# A nanobody loop against a helical repeat protein

The starting design was a nanobody modelled against an ARM repeat superfamily protein from flowering plants (Mesangiospermae), possibly a single domain of it.

Target sequence: MTIQNLFASALAHPTSPDVRIAALGAAVNLVQCLSINSDQDKMQDLLPAMMRALTDCLNSGQEASAQEALELLVELAGSESRFLRRQIADVEGAMLQVAEAAQLEDGTRHLAVEFVITLAEARERAPGLMRRLLEI

Starting nanobody: EVQLVESGGGLVQPGGSLRLSCTASGMRSSIYIMGWYRQAPGNQRELAATISSDGSIKYADSVKGRFTISRDKNTVYLQMNSLKPEDTAVYYCHLVPLENPLFSLKYWGQGTQVTVSS

Predicted starting complex, target first:
């Protein structure tokens, strides 16, 4: 059993949002560790499962858990924006759908907006880092 | 913005018929699932019927043979025949856009009361 299969199973837990959120937090931490020591590309298949953890909370009316998921995803966007690069249009589209959904609480919609802004800033910051290094 | 406009409910005697309609607007894509869920007093919301944009249809066992779902563009219809008191519920239009491979938010209408009573 691969570590990806264990994460995918817990992220898709059928009845417990707490299990899904704990798995999401662990997956985000795993990705953050890989940016130091290994290639994140092998873990790209976790992203659909990580997004499903959010989706299931939203679609089951568990908005408190959905906000926890969004907070973790905001952290991921700020710390590991390159992990999202291959599916960035789909991830941004998903968060814009949340932000535009009048049926959701304002707090939920604001976190989705925060994700989009955080991701845009993290991606812009990477180009600006090279400019700063050239100034030294 | 995705919007769902429902119509059709009401009071009918057992054995009667009603037709519900729901029109969806604001979708970015033509790939979706639409239909109805229903919620009787004291019960959880349950599937009644769905139709996907490719024409695939699903019915709850309790309504098969009596309810017919159909689609004309972004409007879906639920023809409810041979109505029984146990069909009494609030019927909610349901939409799931399938345009994003990572994310699929479910949308609900405001609900339409259907009452089957002598």
């Amino acid at each position: 059993m691969t570590i990806q299969n264990l994460f995918a199973s817990a992220l898709a837990h059928p009845t417990s949002p707490d299990v899904r959120i704990a798995a999401l937090g662990a997956a985000v931490n795993l990705v953050q560790c890989l940016s130091i020591n290994s290639d994140q590309d092998k873990m790209q298949d976790l992203l659909p499962a990580m997004m499903r953890a959010l989706t299931d909370c939203l679609n089951s009316g568990q908005e408190a858990s959905a906000q926890e998921a969004l907070e973790l995803l905001v952290e991921l966007a700020g710390s590991e924006s390159r992990f999202l690069r291959r599916q960035i249009a789909d991830v941004e589209g998903a968060m814009l759908q949340v932000a535009e959904a009048a049926q959701l609480e304002d707090g939920t919609r604001h976190l989705a907006v925060e994700f989009v802004i955080t991701l845009a800033e993290a991606r812009e910051r990477a180009p600006g880092l090279m400019r700063r290094l050239l100034e030294i | 913005e995705v919007q769902l406009v429902e119509s059709g409910g009401g009071l009918v005697q057992p054995g009667g018929s009603l037709r519900l309609s729901c029109t969806a607007s604001g979708m970015r894509s033509s790939i979706y699932i639409m239909g109805w869920y229903r919620q009787a007093p004291g019960n959880q919301r349950e599937l009644a019927a769905t139709i996907s944009s490719d024409g695939s249809i699903k019915y709850a066992d309790s309504v098969k043979g009596r309810f017919t779902i159909s689609r004309d563009k972004n409007t879906v219809y639920l023809q409810m025949n041979s109505l029984k008191p146990e069909d009494t519920a609030v019927y909610y239009c349901h939409l799931v856009p399938l345009e994003n491979p990572l994310f699929s938010l479910k949308y609900w209408g405001q609900g339409t009361q259907v009452t089957v009573s002598s």

Numbering runs sequentially along each chain, without an antibody scheme. Every structure here, and every gain, loss or tie, is a computational estimate rather than a measurement.

The binder's CDR3 loop lay across the target's helices. Its N100 and P101 met target D90, its L102 rested on target P48, M51, Q87, D90 and V91, and its F103 covered target L54, T55, L58, A94, Q97 and V98. The backbone of binder residues 104 to 106 hydrogen-bonded to target N59, Q97 and Q103. From CDR1, R28 formed a salt bridge with target E100.

## 1. N100F, L102F and L105Y

This candidate underperformed the starting design in silico by a wide margin and had no reliable pose. Aromatic rings replaced the asparagine bonded to target D90's backbone and two packed leucines. Crowding is plausible, but no single mutation could be blamed.

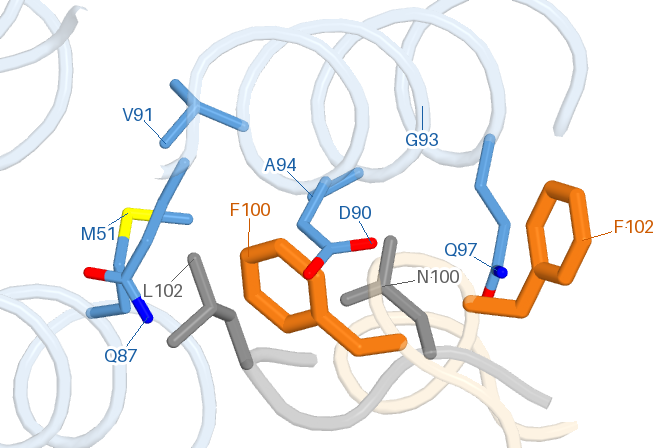
L102F and N100F on the earlier pose near target M51, D90 and A94, with old side chains gray, new ones orange and target residues blue. Only one of the repeated predictions is pictured each time, with dashes for its possible hydrogen bonds; the text counts only contacts that most of the models share.

## 2. S104Y

S104Y performed on a par with the starting design, which remained the running best. Tyrosine kept serine's backbone hydrogen bond to target N59, suggesting that the side chain mattered little. New contacts from binder Y107 and W108 brought no net advantage.

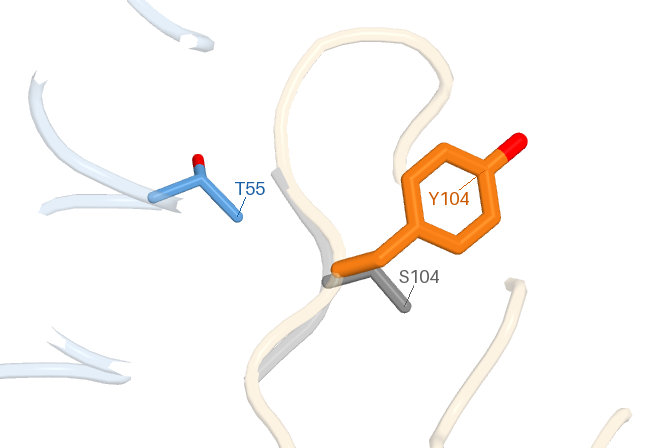
S104Y beside target T55.

## 3. F103E

With F103E, the candidate heavily underperformed the running best, and its placement became uncertain. Phenylalanine had covered a largely nonpolar patch including target L54, L58 and V98, where burying a charged carboxylate would probably be costly.

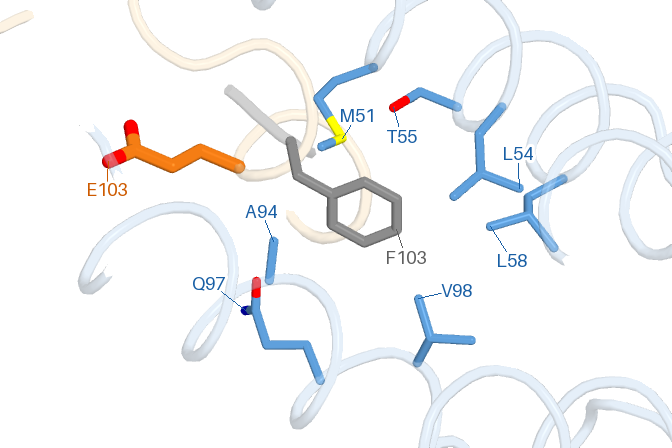
F103E among target L54, L58, A94 and V98.

## 4. F103L, S104R and L105F

Together these mutations outperformed the starting design in silico and became the running best. Binder L103 covered less than phenylalanine had, touching target T55, A94 and Q97, while R104 kept the backbone bond to target N59. Binder F105 traded target Q97 for L58, A101, Q103 and L104. Redistributed packing may have helped, though the contributions were not separated.

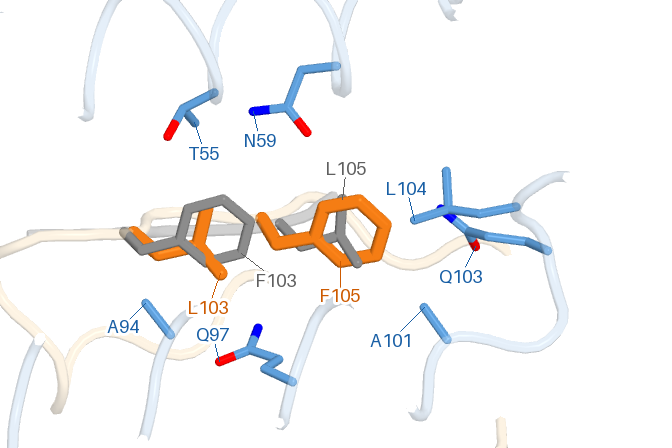
F103L and L105F near target T55, Q97, A101 and L104.

## 5. P101S, F105H and Y107V

The candidate carrying these three greatly underperformed the running best, yielding no dependable pose. It gave up a rigid proline against target D90, a nonpolar ring against target L58 and a tyrosine hydrogen-bonded to target Q97. Any of these losses could have mattered.

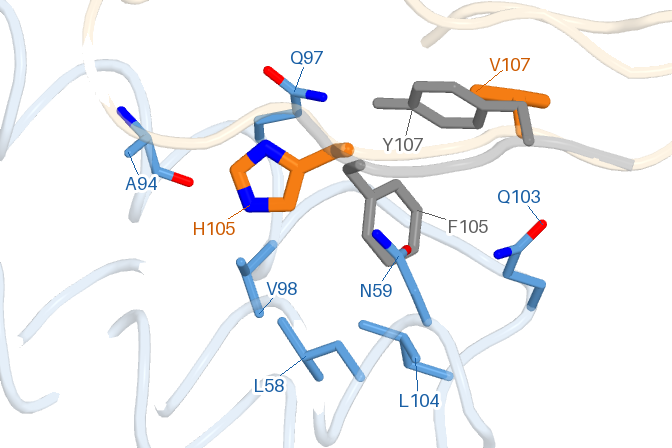
F105H and Y107V on the earlier pose, near target L58, Q97 and Q103.

## 6. L102P

L102P underperformed severely, and the complex could not be modelled with confidence. Leucine had reached target P48, M51, D90 and V91. Proline has less reach and constrains the backbone, so both packing and loop shape may have suffered.

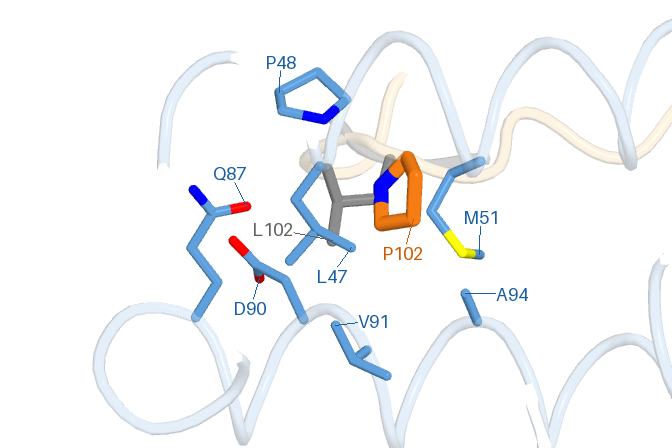
L102P on the earlier pose, facing target P48, M51 and V91.

## 7. F105L

Restoring leucine at binder position 105 outperformed the running best and was carried forward, alongside F103L and S104R. Leucine kept target L58 and regained Q97, while binder L103 gained target V98 and binder Y107 gained target Q103. The smaller side chain apparently let its neighbours settle better.

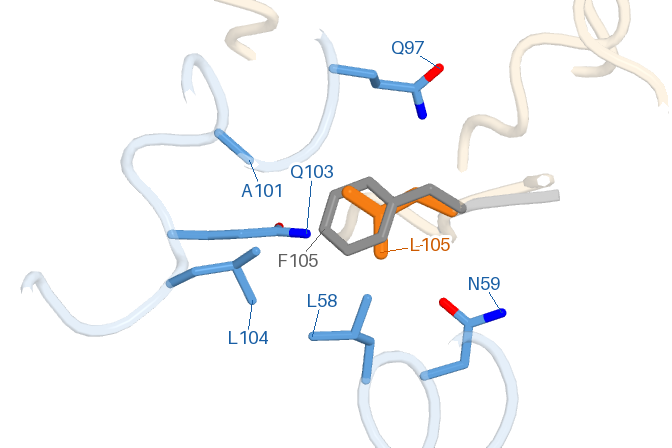
F105L near target L58, Q97 and Q103.

## 8. Y107T

Y107T underperformed the running best in silico. Tyrosine had rested against target Q103, which threonine only grazed, probably because it was too short to span the gap.

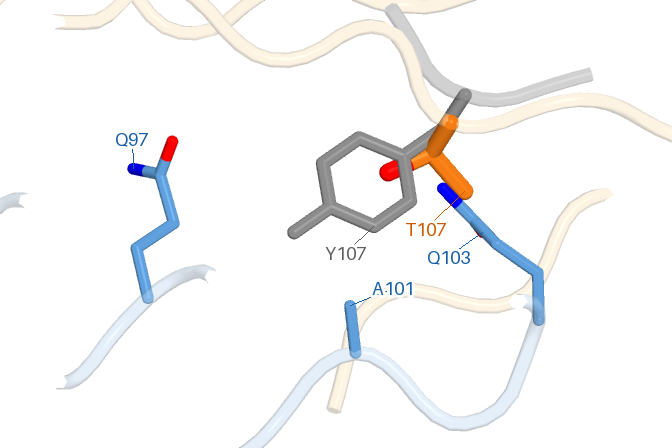
Y107T near target Q97, A101 and Q103.

## 9. L103F, R104Y and K106F

This combination also underperformed. Binder F103 regained target L54 and L58, and positions 104 and 106 kept their backbone bonds. However, binder N100 lost target A94 and binder Y107 lost target Q103. Broader packing at one position may have come at the expense of the rest of the loop.

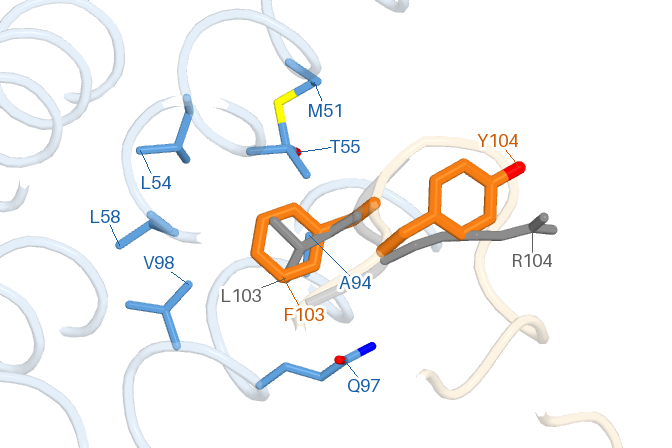
L103F and R104Y near target L54, T55, L58 and V98.

## 10. Y107N

Asparagine at binder position 107 underperformed by a large margin, leaving no trustworthy pose. Like threonine, it lacked the broad ring that had lain against target Q103, although the contacts did not explain why it fared so much worse.

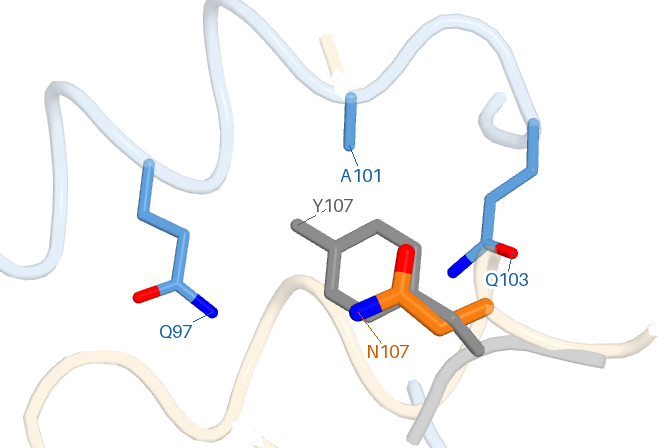
Y107N on the earlier pose, near target A101 and Q103.

## 11. L102A and L105F

The pair sharply underperformed the running best and found no convincing placement. Alanine removed most of the side chain that had covered target P48, M51 and V91. Since F105 had supported a pose in candidate 4, L102A was the likelier cause, though it was not tested alone.

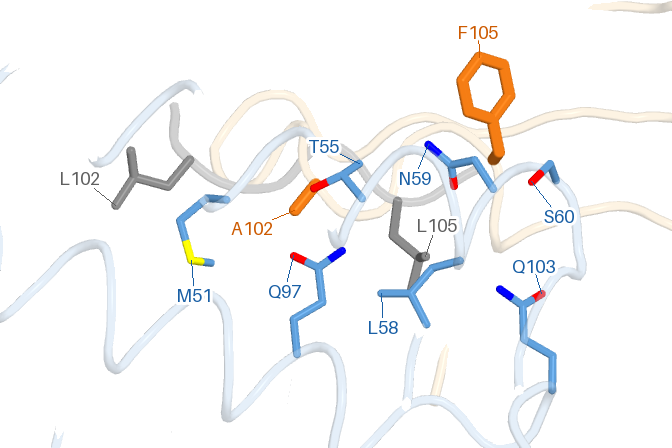
L102A and L105F on the earlier pose, near target M51, L58 and Q97.

## 12. R28L, L103K and L105S

These mutations underperformed badly in silico, with the pose unresolved. They removed the salt bridge partner of target E100, put a charge where leucine had met target A94 and V98, and shortened the side chain against target L58. Each was a plausible liability.

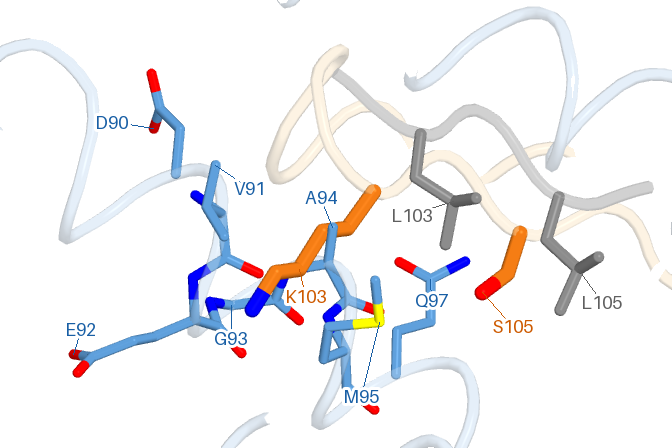
L103K and L105S on the earlier pose, near target V91, A94 and Q97.

## 13. R28G, L102M and K106R

This candidate underperformed the running best. Methionine kept leucine's contacts and added target L47 and Q87, and binder R106 preserved lysine's. Glycine, however, lost the salt bridge to target E100, while binder N100 and Y107 lost packing. Those losses may have outweighed methionine's extra reach.

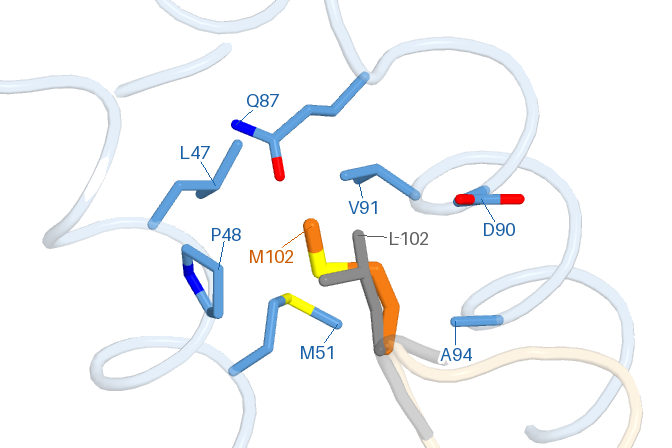
L102M among target L47, P48, M51 and Q87.

## 14. L103A and K106Q

Here the candidate underperformed by a wide margin, with no secure pose. Alanine could hardly replace leucine across target T55, A94, Q97 and V98. That seemed the likelier problem, because binder position 106 had kept its backbone bonds with other side chains.

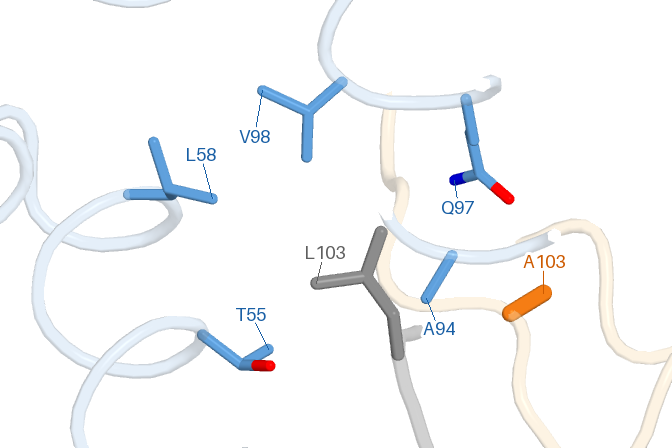
L103A on the earlier pose, near target T55, A94 and V98.

## 15. L103V and L105F

L103V with L105F greatly underperformed the running best, and the binder shifted. Valine touched only target T55 and A94. Binder F105 moved to target P48, M51, D90 and V91, the patch previously held by binder L102, and binder Y107 lost target Q103. A shorter anchor at 103 may have let the loop slip.

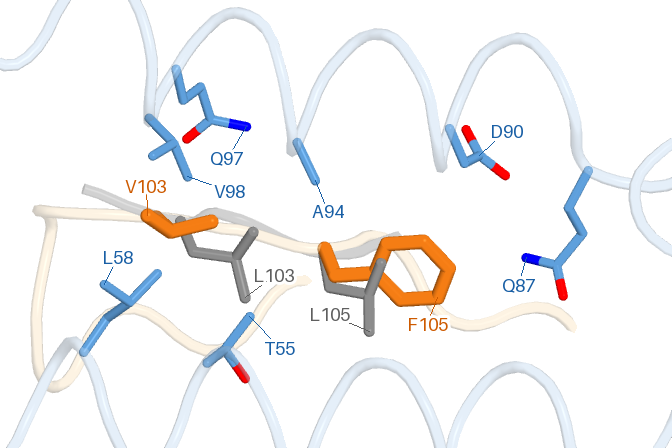
L105F and L103V with the old binder laid onto the new pose, near target T55, D90 and A94.

## 16. L103Y and L105T

In silico, this pair underperformed heavily and could not be placed reliably. Tyrosine brought bulk and a hydroxyl to the patch around target A94 and V98, while threonine offered less nonpolar surface to target L58. Either could have disturbed the fit.

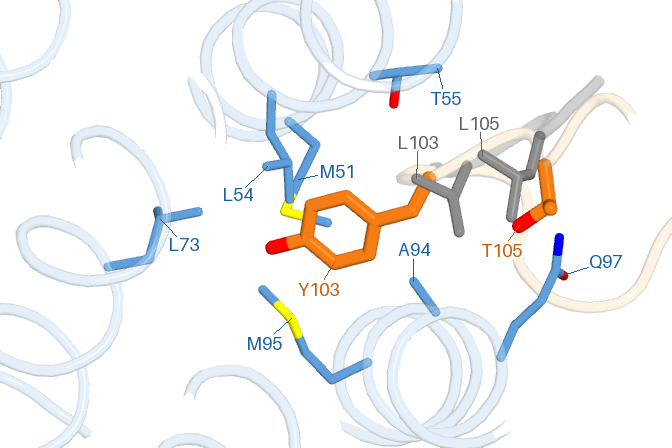
L103Y and L105T on the earlier pose, near target L54, T55 and A94.

## 17. L102N

On its own, L102N underperformed the running best by a large margin. Asparagine kept target M51 and gained a backbone hydrogen bond to target T55, but lost target P48, D90 and V91. Though similar to leucine in size, a polar amide appeared poorly suited to this patch.

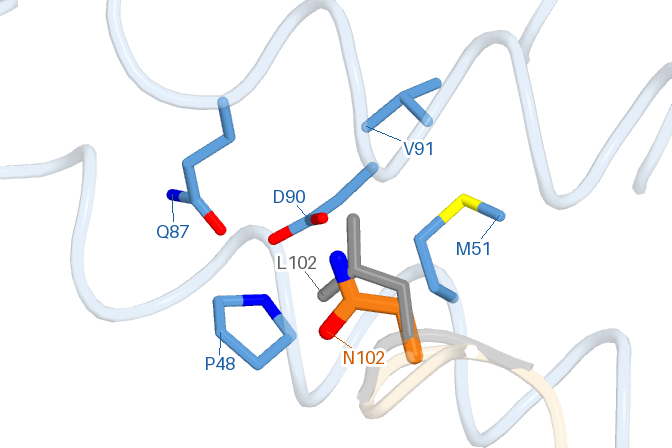
L102N near target P48, M51, D90 and V91.

## 18. P97I and K106E

These mutations outperformed the running best in silico and were kept. Binder I97, like the proline, only brushed target Q97, and binder E106 retained lysine's contacts with target N59 and Q103 despite the reversed charge. The gains lay elsewhere: binder E1 formed a salt bridge with target R109, and binder V2 made a backbone hydrogen bond with target E100, although binder L103 lost target T55. The effect seemed indirect and could not be assigned to either mutation.

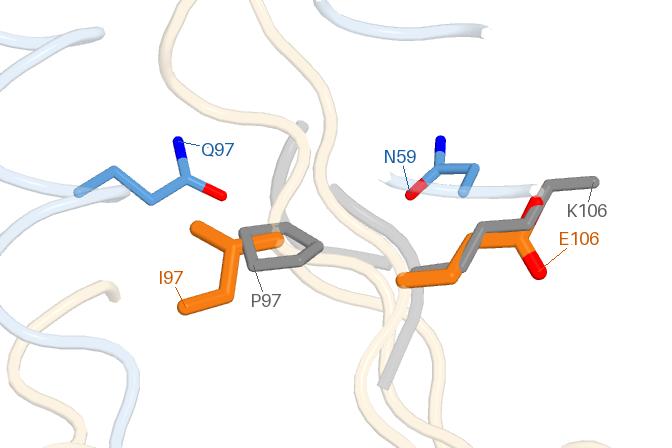
K106E and P97I near target N59 and Q97.

## The resulting design

Candidate 18 was the best overall. Carrying P97I, F103L, S104R and K106E, it far outperformed the starting design in silico, with a confidently predicted interface.

Final sequence: EVQLVESGGGLVQPGGSLRLSCTASGMRSSIYIMGWYRQAPGNQRELAATISSDGSIKYADSVKGRFTISRDKNTVYLQMNSLKPEDTAVYYCHLVILENPLLRLEYWGQGTQVTVSS

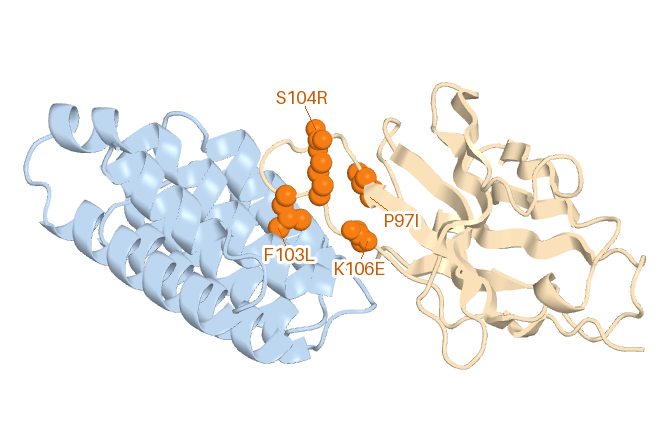
The final complex, with the target pale blue, the binder pale orange and side chains that differ from the start as orange spheres.

## What the predictions favored

The predictions favored medium-sized nonpolar side chains in CDR3: binder L102 against target P48, M51 and V91, binder L103 against target A94, Q97 and V98, and binder L105 against target L58 and Q97. Tyrosine was preferred at binder position 107, beside target A101 and Q103.

Binder positions 104 and 106 hydrogen-bonded through their backbones, both to target N59 and the latter also to target Q103, and kept those bonds with varied side chains. At the edge, the best model paired binder R28 with target E100 and binder E1 with target R109, though neither salt bridge was tested in isolation.

The changes to avoid were proline or asparagine at binder 102, glutamate at 103 and short polar residues at 107. Combinations that shrank 102 or 103, or made 105 polar, also fared poorly. Larger side chains making more contacts did not reliably help; the predictions preferred those that let the whole loop stay seated.